The target was a DNA-binding GntR family transcriptional regulator from Actinomycetes, possibly a single domain of it.

Target sequence: MSVDSDGPEPIYRQIAAVITGRIADGTYAPNRLVPSEAAVCEEFGVSRRTARSAYQVLAEQGLVVTAPGKGTYVAPRQGSSKGKEH

Starting nanobody (VHH), numbered sequentially along the chain: QVQLVETGGGLVQPGGSLRLSCAASGFTFSDNDMGWARQVPGKGLEWVSYIETDGSTDYQDSVKGRFTISRDNAKSTVYLQMNSLKPEDTAVYYCATLQRDESDGEPFLSWGQGTQVTVSS

Backbone model:
């Protein structure tokens, strides 16, 4: 577990940052599944609501999309649908 | 090689209607579920609707009764009929398909570049 419950950042933002890093380093590839909310709860020792809030942050940033009954997926790579290029 | 091209977006007043189209190529259209997602300003990405190969449909609660997804396998095209549009429906709308990677059997998404829908008076 890499989050700090005593730190100044809310737990759900810390979880979102961890998952963002995993997307950036290729642990979760573009267009592929990320862990379920339940799996996030288990890994980070948090409530379902906290896990959902973390994924909501990622969705607002355009990093993931959730389809009910089909899972949450990493958004496609930049230059094919949206996003910025470097 | 998969391509999804959305058309039909535009500016419309609240209460108005739009019909989005998505032309698909590079895969066997009739074998794949199709769907729509949208990028809402300030709220991020959310799934709107999907239609399965057997014709089964599902909708996000906020659009049920107002939006209708349909498909035409002969034209390899999926549609989203949007009625009773509200300002909160303003977003970039993306067509998407869920496929399976033959090398590992895992699902993955393909989607297009999107079409802008703006609902404003």

All structures and binding effects were predicted computationally, and none was measured.

Round 1 changed P to E at position 107 of the starting nanobody, the initial baseline. This CDR3 proline had packed against target L33 and Y73. Following the substitution, the binder was predicted to bind about as strongly as before, and the baseline was kept. The glutamate only grazed target R32, L33 and Y73. The binder also shifted, and new contacts with target P68 and P76 may have offset the losses.

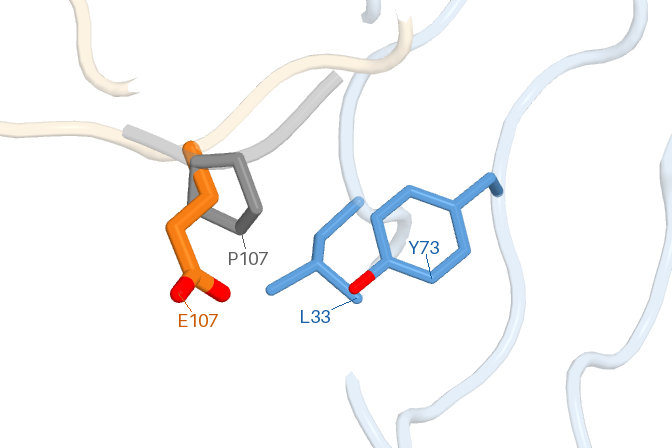
P to E at position 107 near L33 and Y73, with the old side chain gray, the new one orange and target residues blue. Dashes in these pictures mark polar contacts in a single prediction; a bond that most other predictions lack is treated as absent in the text.

Round 2 combined F to I at position 108 with L to I at position 109, both in CDR3. F108 had rested on target N31 and R32, while L109 had formed a backbone-to-backbone hydrogen bond with N31 and packed against Y73. The pair was classified as affinity-enhancing in the prediction and entered the baseline. Both isoleucines kept these contacts. Binder Y50 and W111 gained hydrogen bonds to the target's P68 backbone and N31, respectively, and binder L45 traded target A59 and G62 for P76. Beta-branched side chains may have favored an extended backbone here, although neither could be credited separately.

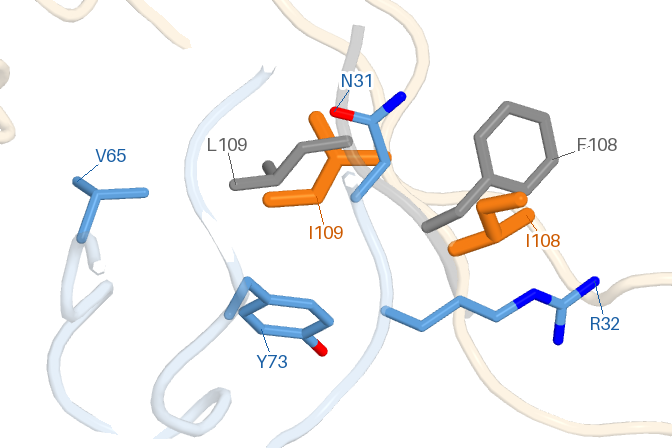
Isoleucines at positions 108 and 109, with target N31, R32, V65 and Y73.

Round 3 changed L to V at position 98, where the CDR3 leucine had touched target K70 and Y73. The computed verdict was essentially unchanged binding, and leucine was retained. Valine no longer reached K70 but still met Y73, suggesting that nonpolar contact with the ring sufficed.

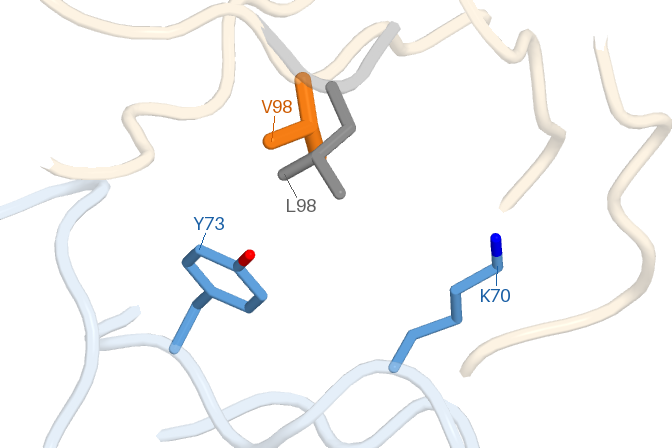
L to V at position 98, with target K70 and Y73.

Round 4 changed D to P at position 101 in CDR3. The aspartate had lain against target R32 and formed a salt bridge with it. Following the substitution, the binder was expected to bind more weakly, and the baseline stood. Proline made no lasting target contact. Loss of the charge pair was the likely cause, although proline may also have distorted the loop.

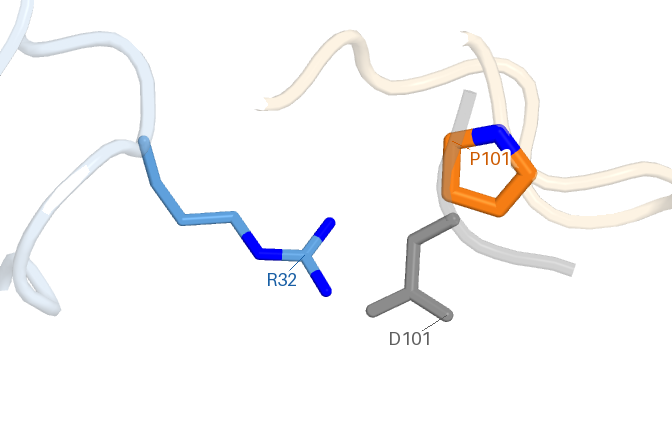
D to P at position 101, with target R32.

Round 5 paired E to A at position 52 in CDR2 with I to Y at position 109. E52 had formed a salt bridge with target K70, and I109 had contacted the N31 backbone and Y73. The predicted classification was affinity-reducing, and neither substitution was kept. The complex could not be modelled reliably, so the lost charge and the added bulk both remained possible causes.

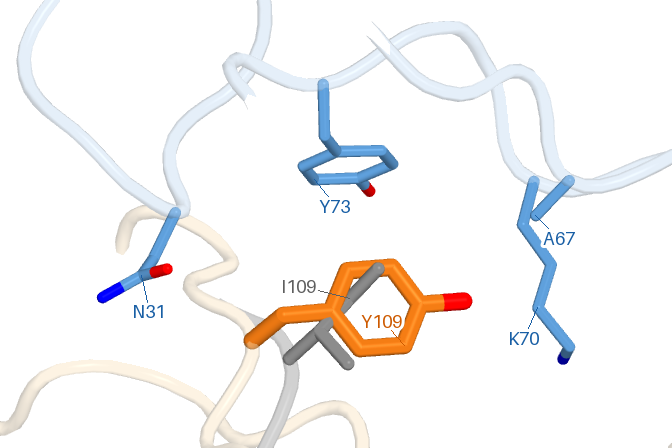
I to Y at position 109, with target N31, A67, K70 and Y73.

Round 6 changed I to P at position 108, which had packed against target N31 and R32. The computed verdict was greatly reduced binding, and isoleucine stayed. No dependable binding geometry emerged. Proline restricts the backbone and may have disrupted the hydrogen bond between neighboring binder I109 and target N31.

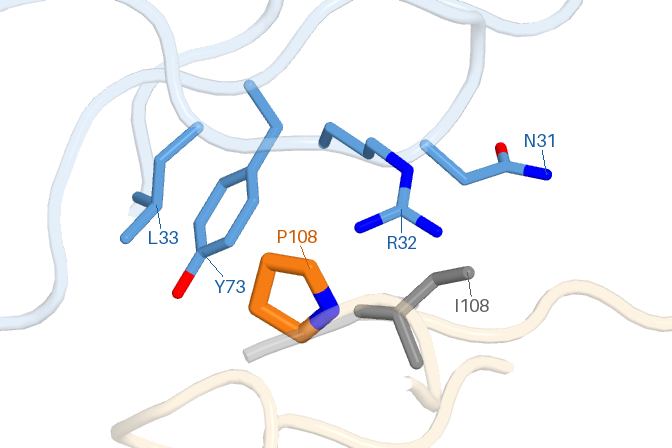
I to P at position 108, with target N31, R32, L33 and Y73.

Round 7 changed Y to R at position 50 in CDR2. The tyrosine had hydrogen-bonded to the backbone of target P68 and leaned on K70. Following the substitution, the binder was predicted to bind more weakly, so tyrosine was retained. Arginine preserved both contacts, but binder D33 stopped packing against K70. A positive charge beside that lysine was probably unfavorable.

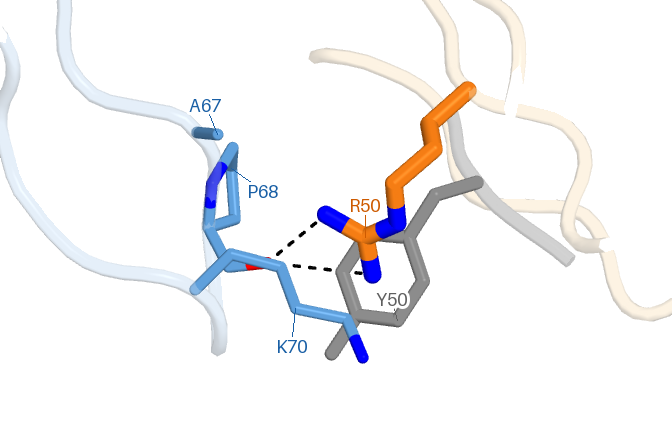
Y to R at position 50, with target A67, P68 and K70.

Round 8 combined I to T at position 108 with I to L at position 109. The isoleucines had contacted target N31 and R32, and N31 and Y73, respectively. The pair was classed as affinity-reducing by computation and was discarded. The existing contacts survived, T108 added a hydrogen bond to R32, and L109 added packing against N31, so the contacts did not explain the decline.

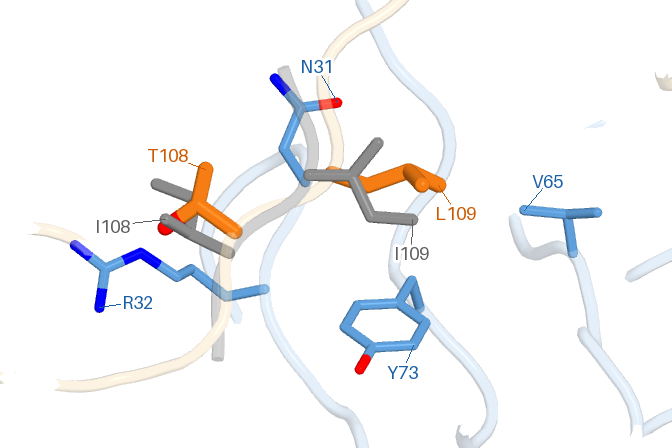
Threonine at position 108 and leucine at position 109, with target N31, R32, V65 and Y73.

Round 9 paired D to F at position 33 in CDR1 with I to L at position 108. D33 had met target K70 through packing and a salt bridge, and I108 had touched N31 and R32. The predicted verdict was roughly unchanged binding, and the baseline remained. Leucine kept the same partners, while phenylalanine lay against K70 without a charge pair and binder Y50 lost that contact. The D33 salt bridge appeared replaceable, unless the two substitutions offset each other.

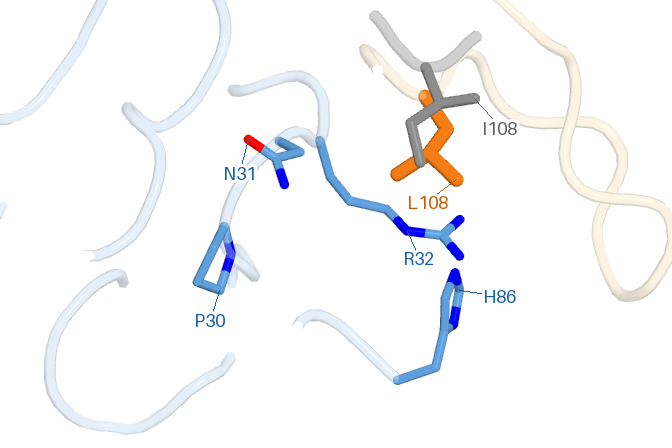
I to L at position 108, with target P30, N31, R32 and H86.

Round 10 changed D to L at position 101, the aspartate paired with target R32. Following the substitution, the modelled binder bound more weakly, and aspartate was kept. Leucine only brushed R32. Together with the earlier proline, this pointed to a need for negative charge here.

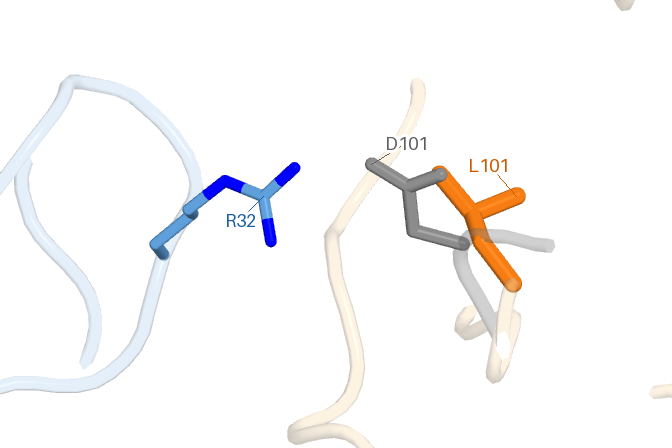
D to L at position 101, with target R32.

Round 11 changed L to Q at position 98, which had packed against target K70 and Y73. The computed classification was affinity-reducing, and the baseline was unaltered. Glutamine exchanged that packing for a hydrogen bond to Y73. Since valine had been tolerated, the site seemed to prefer a nonpolar side chain.

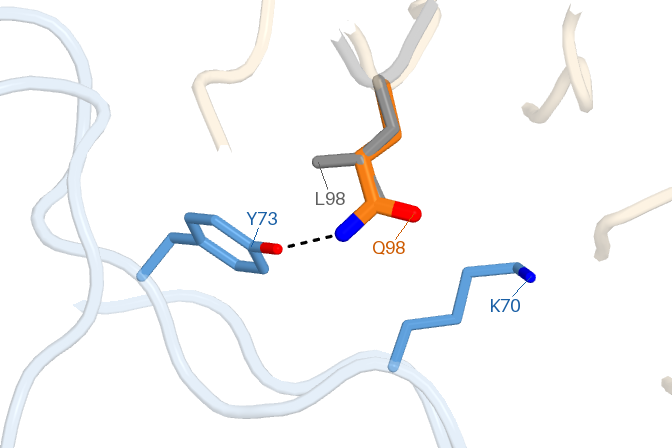
L to Q at position 98, with target K70 and Y73.

Round 12 changed D to Y at position 58 in CDR2, where the aspartate had made only marginal contact with target P68. The predicted verdict was improved binding, and Y58 joined the baseline. Tyrosine packed against P68, probably because an aromatic face suits a proline ring better than a small carboxylate does.

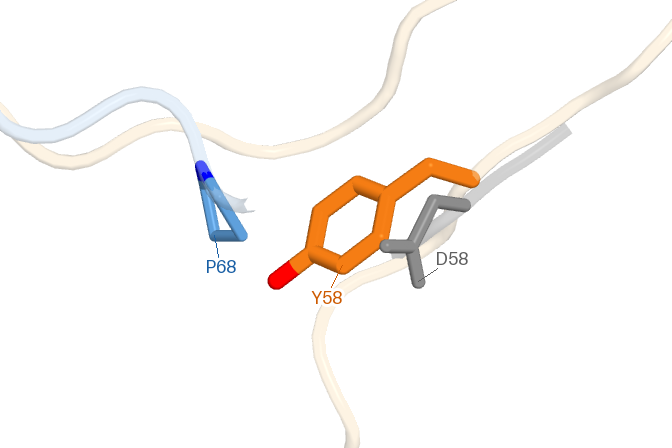
D to Y at position 58, with target P68.

Round 13 changed I to L at position 109 alone. The isoleucine had bonded to the backbone of target N31 and rested on Y73. Following the substitution, weaker binding was predicted, and isoleucine stayed. Leucine added contacts with N31, but binder I108 and W111 lost theirs, and binder L45 exchanged target P76 for A59. This partial reversal of round 2 suggested that I109 helped position the surrounding interface.

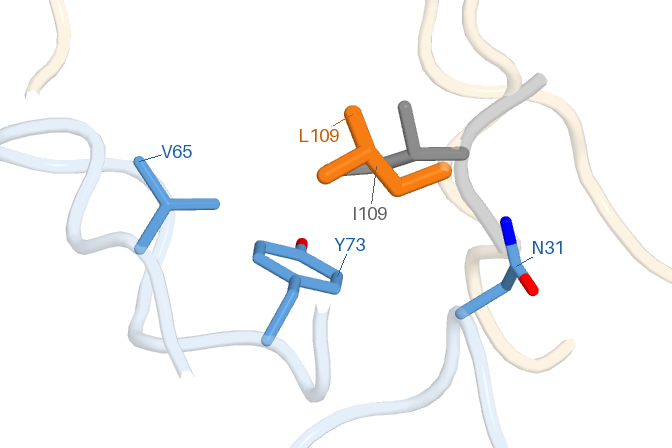
I to L at position 109, with target N31, V65 and Y73.

Round 14 changed Y to H at position 50, which had contacted the target's P68 backbone and K70. The substitution was classified as affinity-enhancing in the prediction and was carried into the baseline. Histidine still packed against K70 but lost the hydrogen bond, so the contacts did not account for the gain. A smaller, largely uncharged ring may have fitted better beside the lysine.

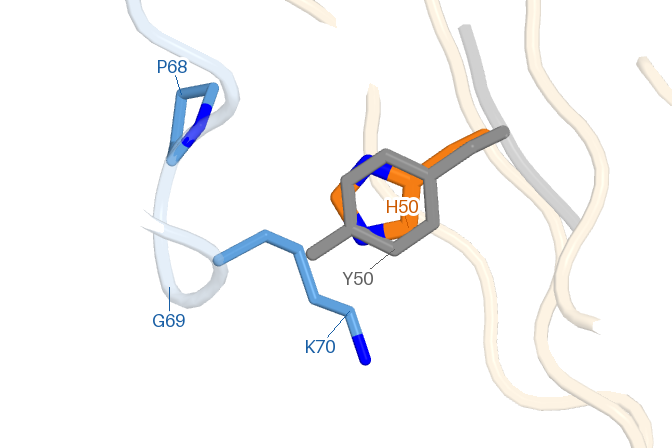
Y to H at position 50, with target P68, G69 and K70.

Round 15 combined D to E at position 33 with I to L at position 109. D33 had formed a salt bridge with target K70, and I109 had engaged N31 and Y73. The computed verdict was reduced binding, and neither was adopted. Glutamate kept the salt bridge and packed against K70, while leucine added a hydrogen bond to N31. Binder L45 again left target P76, and binder W47 lost target V65. Leucine alone had already lowered predicted binding, so the effect of glutamate remained unclear.

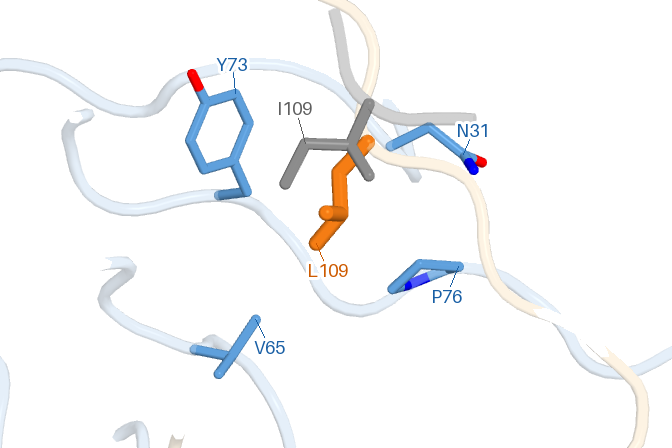
I to L at position 109, with target N31, V65, Y73 and P76.

Round 16 paired H to V at position 50 with P to Y at position 107. H50 had packed against target K70, and P107 against L33 and Y73. Following these substitutions, the binder was predicted to bind far more weakly, and the baseline was kept. Valine scarcely reached target P68 and K70, and tyrosine merely skimmed N31 and R32. Lost packing at both sites plausibly contributed, but their shares could not be separated.

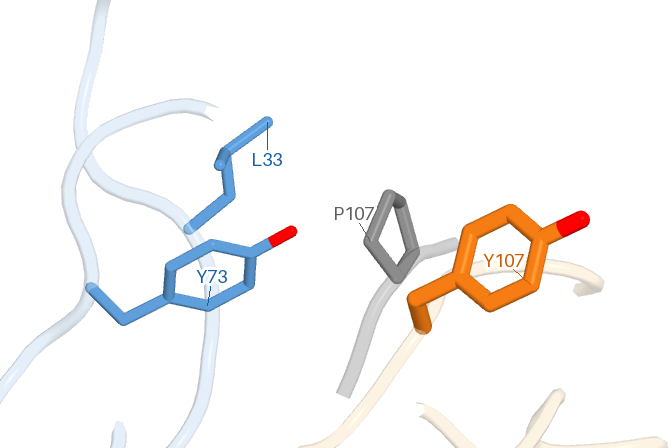
P to Y at position 107, with target L33 and Y73.

The best design was the round 14 baseline, carrying H50, Y58, I108 and I109. It was predicted to bind far better than the starting nanobody, with moderate confidence in the modelled interface.

Best design: QVQLVETGGGLVQPGGSLRLSCAASGFTFSDNDMGWARQVPGKGLEWVSHIETDGSTYYQDSVKGRFTISRDNAKSTVYLQMNSLKPEDTAVYYCATLQRDESDGEPIISWGQGTQVTVSS

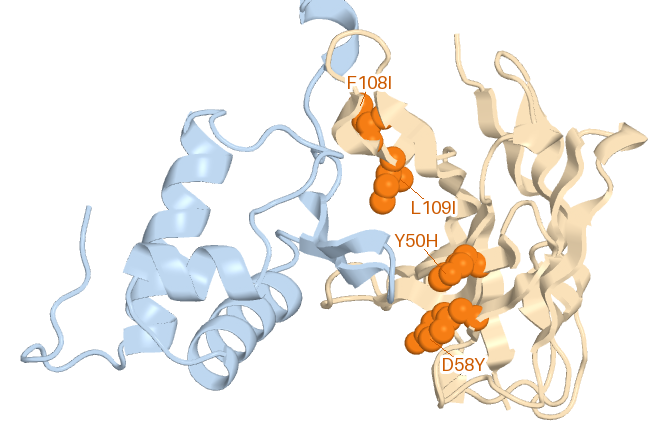
The whole final complex, with the target pale blue, the binder pale orange and side chains that differ from the start as orange spheres.

Overall, the predictions favored acidic binder residues facing the target's basic ones: D101 and the untested D104 at R32, and E52 and the possibly replaceable D33 at K70. They preferred histidine at binder position 50 beside K70, tyrosine at 58 against P68, and a nonpolar residue at 98 against Y73. In CDR3, the favored arrangement placed P107 on target L33 and Y73, I108 on N31 and R32, and I109 on Y73 with a backbone bond to N31. Framework residues L45, W47 and W111, never varied, supplied hydrophobic contact around target V65. The predictions disfavored removing the charge at binder position 101, and placing arginine at 50, glutamine at 98, proline at 108 or leucine at 109, even when the substitution added a hydrogen bond.